Mutating a minibinder against a bacterial thioredoxin-like protein

The target was a bacterial thioredoxin-like fold domain-containing protein, or possibly one domain of it.

Target sequence: MEIKILGTGCSNCKKLEANTKEAVKELNVDAQIIKVEDIRDIMKYGVMRTPAIVINEKVKMFGKVCTVDEIKKYISDEK

Starting binder sequence: GPEEEVIAEEIRDNAEFWRLLLKLVSKEEAARIMMKAAKRQVELMKELYGELSDEFYDRLLEAMERFIERMANR

The predicted pose of the binder on its target:
Amino acid sequence: MEIKILGTGCSNCKKLEANTKEAVKELNVDAQIIKVEDIRDIMKYGVMRTPAIVINEKVKMFGKVCTVDEIKKYISDEK
Amino acid sequence: GPEEEVIAEEIRDNAEFWRLLLKLVSKEEAARIMMKAAKRQVELMKELYGELSDEFYDRLLEAMERFIERMANR
């Protein structure tokens, strides 16, 4: 499972990354977390508001910091 | 109304990405990238927030395209 955090390195992007790491730890899933920081790559997903979370190439949300519980739901939905 | 506020917010976010793109690519390339991204973003919003009207998404896309054209012609 690949989880991509789309963001240009702002504080909200760091918060989303931290919450994603916590969600993965709490679910004990085998997931690779990848940061995507180049805006050209971010825009290929159709995202022009960061941060965003992408799981297995599907954008789950953009433009806010997801809570740990929301991210756990997105991860669980991808099974 | 509330829909106009959403459109205004999207345009402000577009402007931020426009500025970032100009650090990396020519104005002409930035316009092409932004136009393609605007269409993709409207499709993504339809998938995630599908209860909003087709008229709203048409207005949003038109506003985004107008913004990009203005920036490209400066």

All structures and binding outcomes here were computed, and none was checked by experiment.

The first trial put asparagine in place of both Phe17 and Gln41 of the binder. Here's my read on the prediction for this pair: probably a gain in affinity. On helix 1, Phe17 had rested against the target's Ile42, Met43 and Met48, whereas Asn17 kept Met43 and hydrogen-bonded to the Met48 backbone. On helix 2, Asn41 stayed against Met48 and bonded to the target's Gly46 backbone. Short amides may suit this loop's accessible backbone, though neither mutation could be credited alone. The pair became the baseline.

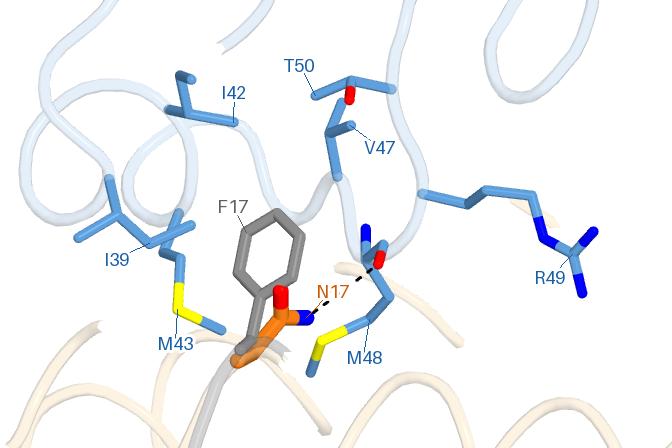
Asparagine (orange) in place of the binder's Phe17 (gray), with target residues including Ile42, Met43 and Met48 in blue. Here and below, any dashes link polar atoms that lie close in one sampled model; only those that persist from model to model count as bonds in the text.

The second trial put glutamine in place of Asn41 and phenylalanine in place of Tyr49, both on helix 2. The modelled interface after these mutations was plausibly less stable. Gln41 bonded to the target's backbone at Met48 instead of Gly46. Phe49 lay against the target's Met61 and Phe62 but lacked tyrosine's hydrogen bond to the Phe62 backbone. Either change could have been responsible, and neither was kept.

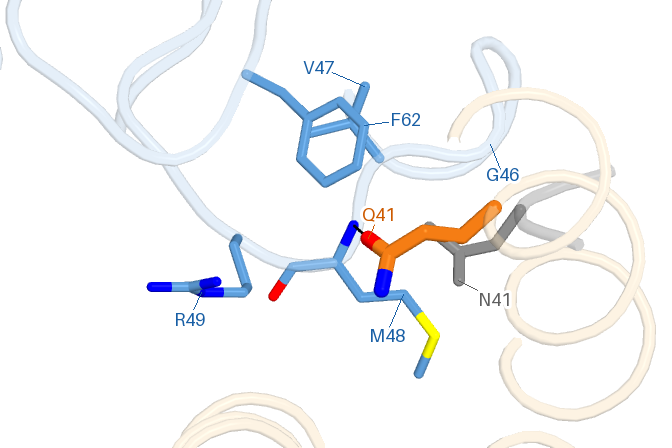
Glutamine in place of Asn41, with the target's Gly46, Met48 and Phe62.

Next came histidine in place of Ala37, on helix 2. Judged against the baseline, it conferred greatly diminished predicted binding. Alanine had sat against the target's Met43, and histidine reached Lys44 as well. The ring was probably too bulky for a spot where a methyl group let the helices approach closely, and alanine stayed.

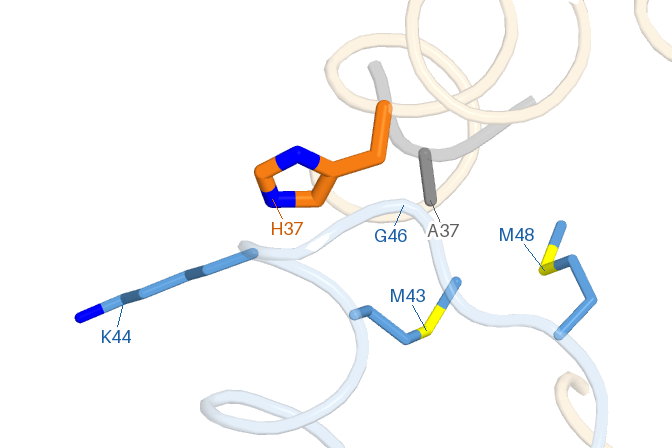
Histidine in place of Ala37, with the target's Met43 and Lys44.

The variant with tyrosine in place of Leu44, further along helix 2, showed poorer predicted binding. Tyrosine preserved leucine's contacts with the target's Val59 and Phe62, added Gly46 and hydrogen-bonded to the Tyr45 backbone. However, the binder's Leu48 came away from the target's Lys60. The larger ring may have unsettled its neighbours, and the baseline kept leucine.

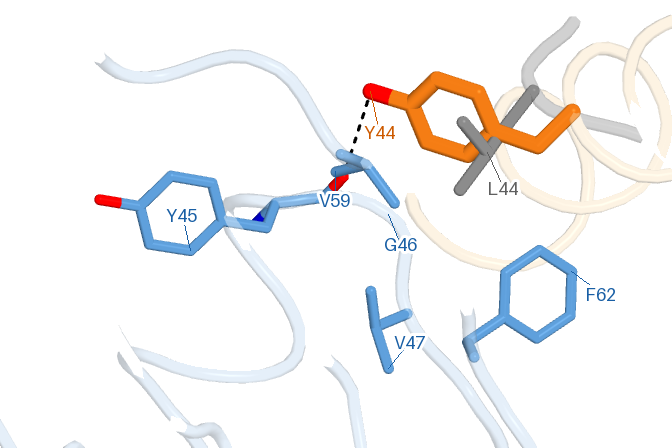
Tyrosine in place of Leu44, with the target's Tyr45, Val59 and Phe62.

The fifth trial combined valine in place of Asn14, tryptophan in place of Leu21 and histidine in place of Asn41. This variant was predicted to engage the target less strongly than the baseline did. Val14, like asparagine, only grazed the target's Met48. Trp21 added the target's Arg40, and His41 kept the Gly46 bond while reaching Phe62. Meanwhile, the binder's Ile33 and Met34 lost the target's Met43, and the binder's Arg40 lost its bond to the target's Lys44 backbone. Extra bulk perhaps shifted helix 2. All three mutations were dropped.

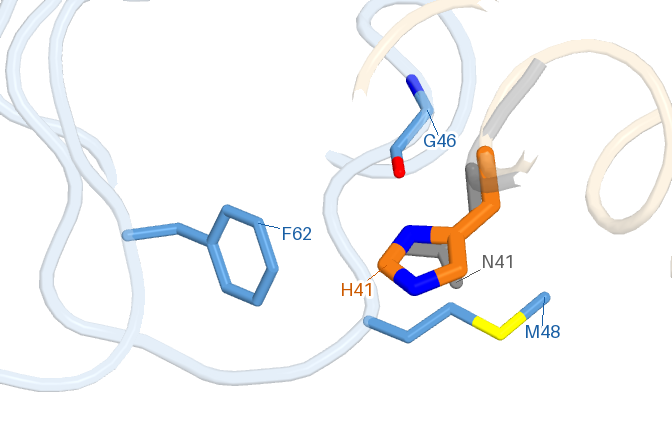
Histidine in place of Asn41, with the target's Gly46, Met48 and Phe62.

With glutamate in place of both Ala37 and Arg40 of the binder, and glutamine in place of Asn41, the modelled complex seemed far more loosely bound. The binder could not be placed reliably, so its new contacts were unknown. The old residues had touched the target's Met43 and Met48 and bonded to the backbone of Lys44 and Gly46. A charge beside nonpolar Met43 was one possible cause. The baseline stood.

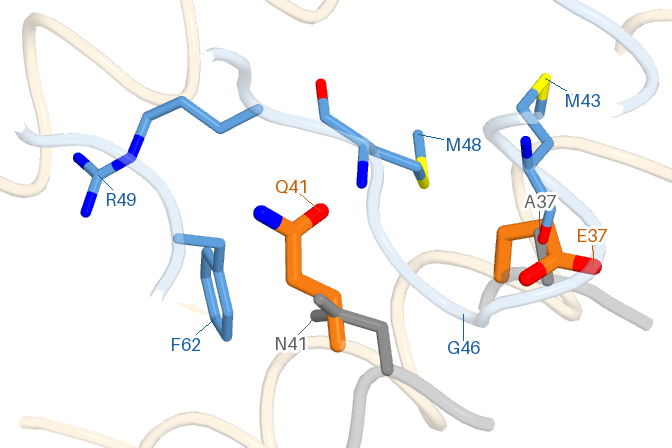
Glutamine in place of Asn41 and glutamate in place of Ala37, with the target's Met43, Gly46 and Met48.

The seventh trial put leucine in place of Met34, on helix 2. My read on this prediction: probably a gain in affinity. Methionine had leaned on the target's Met43, while leucine met Met48. The binder's Asp13 also picked up Met48, although its Leu21 let go of Met43. A branched, less flexible hydrophobic side chain may have settled better against the target's loop. Leu34 joined the baseline.

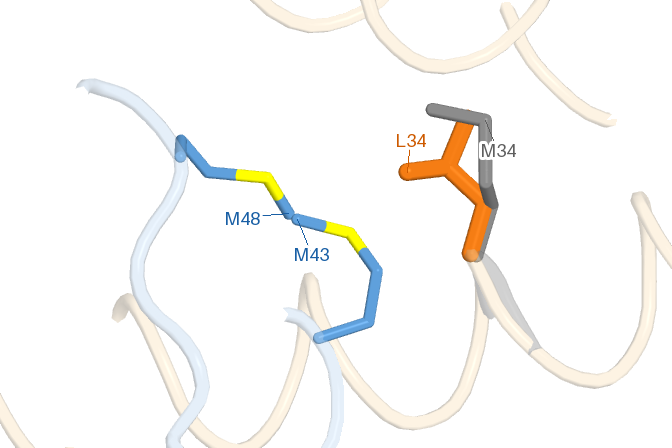
Leucine in place of Met34, with the target's Met43 and Met48.

The eighth trial paired glutamine in place of Trp18, on helix 1, with arginine in place of Glu47, on helix 2. The computed interface afterwards was plausibly much less stable. Neither original residue had a lasting contact with the target, and of the replacements only Arg47 brushed it, at Val59. The binder's Leu34 lost the target's Met48, but the contacts did not really explain so large a drop. Both mutations were discarded.

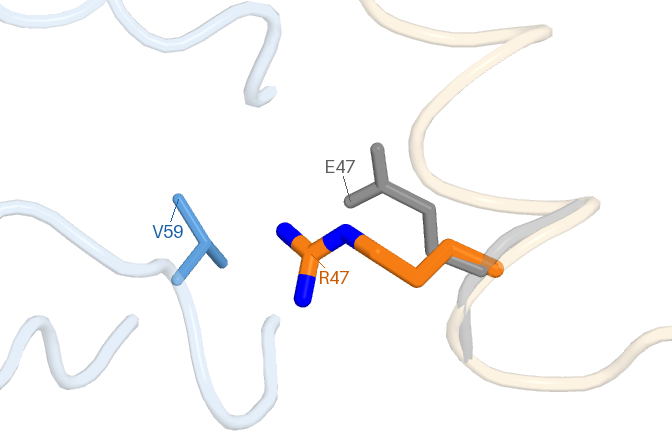
Arginine in place of Glu47, with the target's Val59.

Judged against the baseline, proline in place of Glu10 conferred diminished predicted binding. Glutamate had only skimmed the target's Met48, and proline made no consistent contact. Proline cannot donate the backbone hydrogen bond that a helix relies on, so it may have disturbed helix 1. Glu10 was retained.

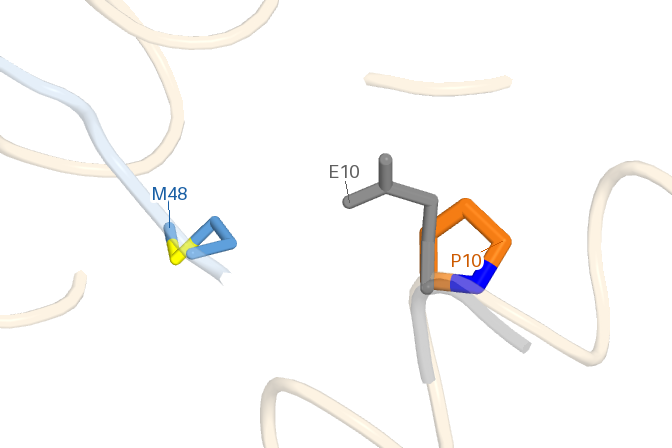
Proline in place of Glu10, with the target's Met48.

In the tenth trial, the variant with tyrosine in place of Asn17 showed far poorer predicted binding. The ring spread across the target's Ile39, Met43 and Met48, but the hydrogen bond to the Met48 backbone disappeared, and the binder's Leu21 moved from Ile39 to Met43. Either the missing bond or the added bulk could have mattered. Asn17 stayed.

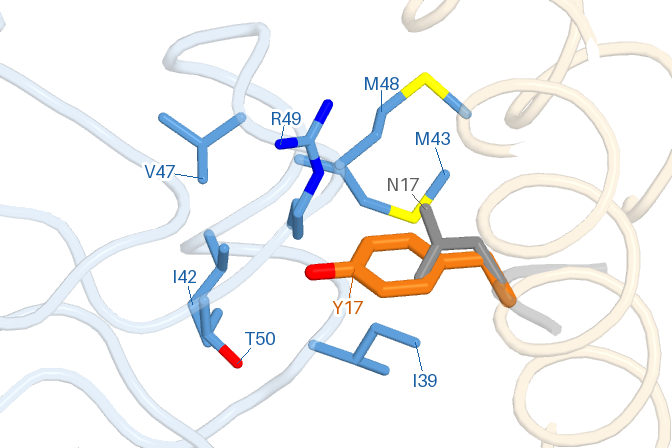
Tyrosine in place of Asn17, with the target's Ile39, Met43 and Met48.

The eleventh trial put threonine in place of both Asn14 and Leu22, and glycine in place of Tyr49. This variant was predicted to engage the target more strongly than the baseline did. Position 14 still only grazed the target's Met48, position 22 remained off the interface, and Gly49 gave up the target's Phe62. The new contacts arose elsewhere: the binder's Leu21, Leu44 and Met64, the last on helix 3, reached the target's Arg40, Gly46 and Met48, respectively. The helices may have reseated, though no single mutation could be credited. All three entered the baseline.

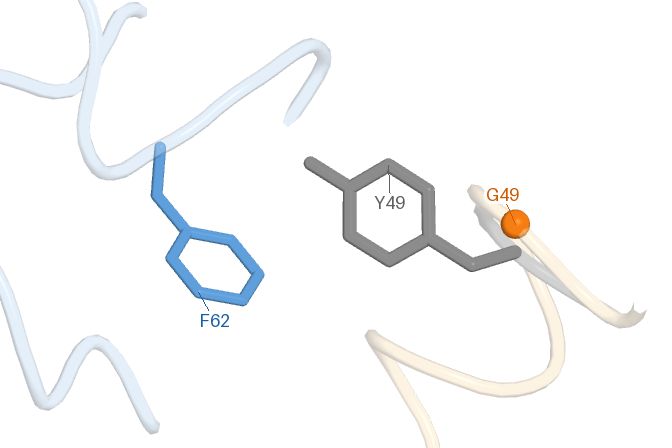
Glycine in place of Tyr49, with the target's Phe62.

With isoleucine in place of Ala37, the modelled complex seemed much more loosely bound. Isoleucine touched the target's Gly46 and Met48 in addition to Met43. Yet the binder's Ile33 lost Met43, and its Leu21 traded the target's Ile39 and Arg40 for Met43. Since a hydrophobic residue fared poorly here just as histidine had, size looked like the shared problem. Alanine remained.

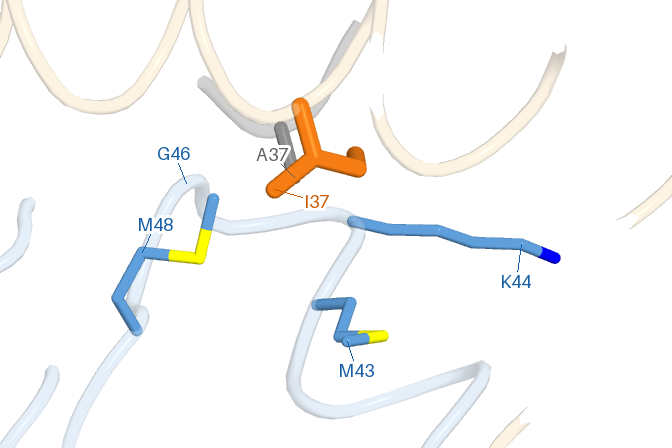
Isoleucine in place of Ala37, with the target's Met43, Gly46 and Met48.

The thirteenth trial put methionine in place of Leu24, on helix 1, and alanine in place of Ile33, on helix 2. I read the prediction as a probable loss in affinity. Met24 lay against the target's Arg40, which leucine had hardly reached, but the binder's Leu21 lost that same residue. Ala33 was apparently too short to cover the target's Met43. That lost hydrophobic contact was a reasonable suspect, though it was not tested alone. Neither mutation was carried forward.

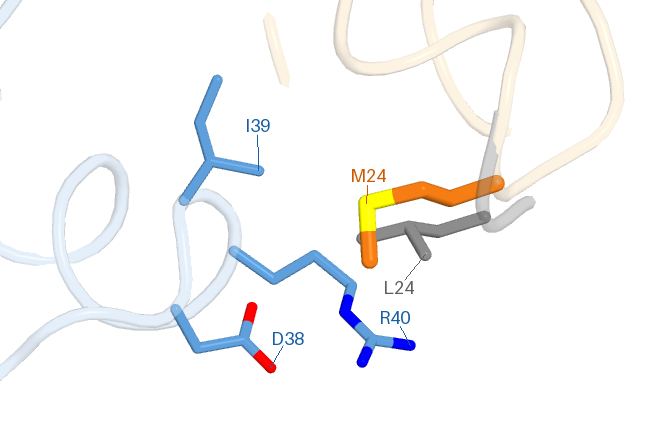
Methionine in place of Leu24, with the target's Ile39 and Arg40.

After tryptophan was put in place of Asn17, the predicted interface was plausibly far less stable. Tryptophan covered the target's Ile39, Met43 and Met48 and still hydrogen-bonded to the Met48 backbone. However, the binder's Leu21 and Leu34 lost the target's Arg40 and Met48, respectively. The bond alone was evidently not enough, and excess bulk offered an explanation that also fitted phenylalanine and tyrosine. The baseline kept Asn17.

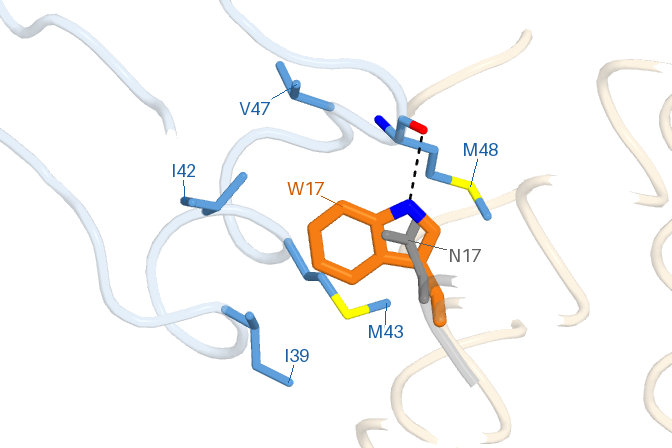
Tryptophan in place of Asn17, with the target's Ile39, Met43 and Met48.

The fifteenth trial put valine in place of Ile33. Judged against the baseline, it conferred essentially no change in predicted binding. Valine still reached the target's Met43, suggesting that a slightly shorter branched side chain could do the same job. Isoleucine was left in place.

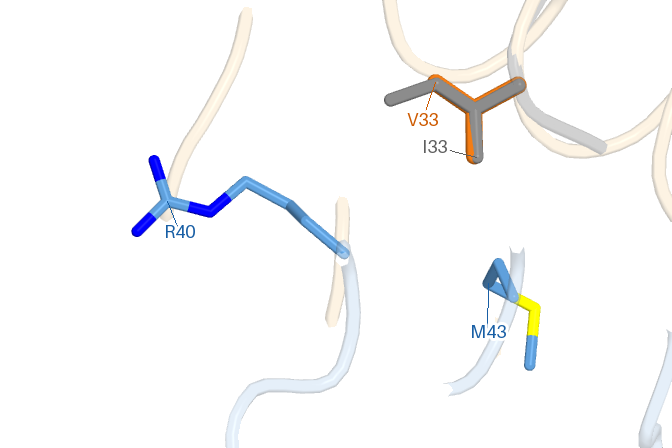
Valine in place of Ile33, with the target's Arg40 and Met43.

The variant with threonine in place of Ala37 and tyrosine in place of Asn41 showed poorer predicted binding. Thr37 hydrogen-bonded to the target's Met43 backbone and added Gly46 and Met48. Tyr41 stretched over the target's loop to Phe62 but forfeited the Gly46 bond. The binder's Leu21, Arg40 and Leu44 all lost some packing, again suggesting that larger residues crowded out existing contacts. The pair was set aside.

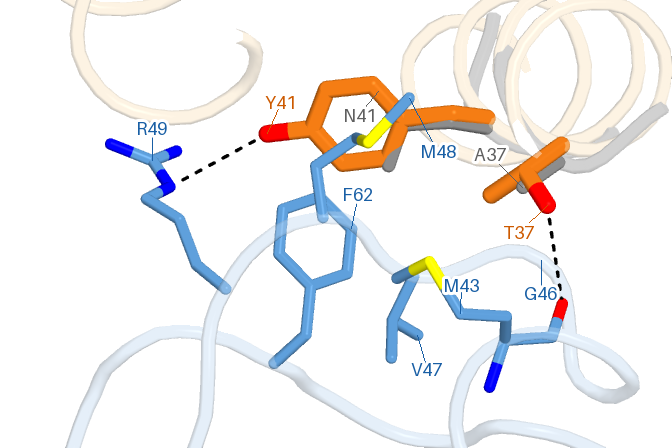
Tyrosine in place of Asn41 and threonine in place of Ala37, with the target's Met43, Gly46, Met48 and Phe62.

The seventeenth trial put alanine in place of Leu24, isoleucine in place of Leu44 and leucine in place of Met64. This variant was expected to engage the target less strongly than the baseline did. Position 24 remained at the fringe, and Ile44 kept leucine's contacts with the target's Gly46, Val59 and Phe62. Leu64 no longer reached the target's Met48, and the binder's Arg40 left the target's Tyr45. Methionine's length may have mattered, but the effects could not be separated. The baseline was unchanged.

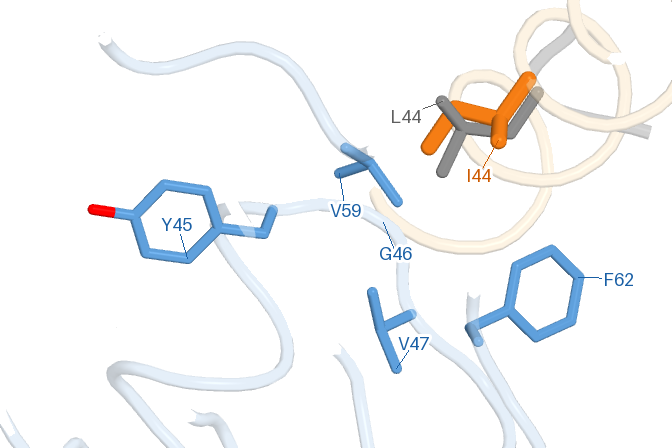
Isoleucine in place of Leu44, with the target's Gly46, Val59 and Phe62.

The best design overall came from the eleventh trial and differed from the start by Thr14, Asn17, Thr22, Leu34, Asn41 and Gly49. Its predicted binding was far better than the starting binder's, and its interface was modelled with confidence.

Final binder sequence: GPEEEVIAEEIRDTAENWRLLTKLVSKEEAARILMKAAKRNVELMKELGGELSDEFYDRLLEAMERFIERMANR

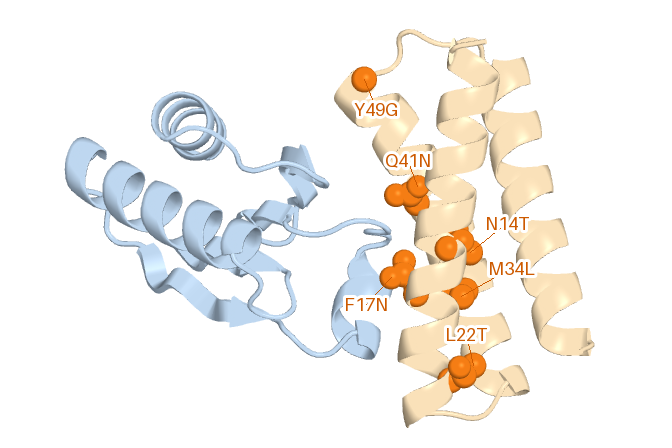
The whole final complex, with the target in pale blue, the binder in pale orange and the side chains that differ from the start as orange spheres.

The predictions favored a binder that covered the target's hydrophobic surface with mostly aliphatic side chains. The binder's Leu20 and Leu21 met the target's Ile39, isoleucine or valine at position 33 met Met43, and Leu34 and Met64 met Met48. Against the target's strands, the binder's Leu44 and Leu48 shared Phe62, with no need for a ring at position 49. Short amides were preferred at binder positions 17 and 41, where asparagines bonded to the target's backbone at Met48 and Gly46, although position 41 was never varied alone. At position 37, alanine was favored over everything else tried. The binder's acidic Glu9 and Asp13 paired with the target's Arg49, but neither was tested by mutation.

The predictions argued against aromatic rings at binder position 17, larger residues at 37, tyrosine at 44 and proline within helix 1. Bigger side chains often touched more of the target and still lowered predicted binding, so the favored design was one whose compact residues appeared to leave room for their neighbours' contacts.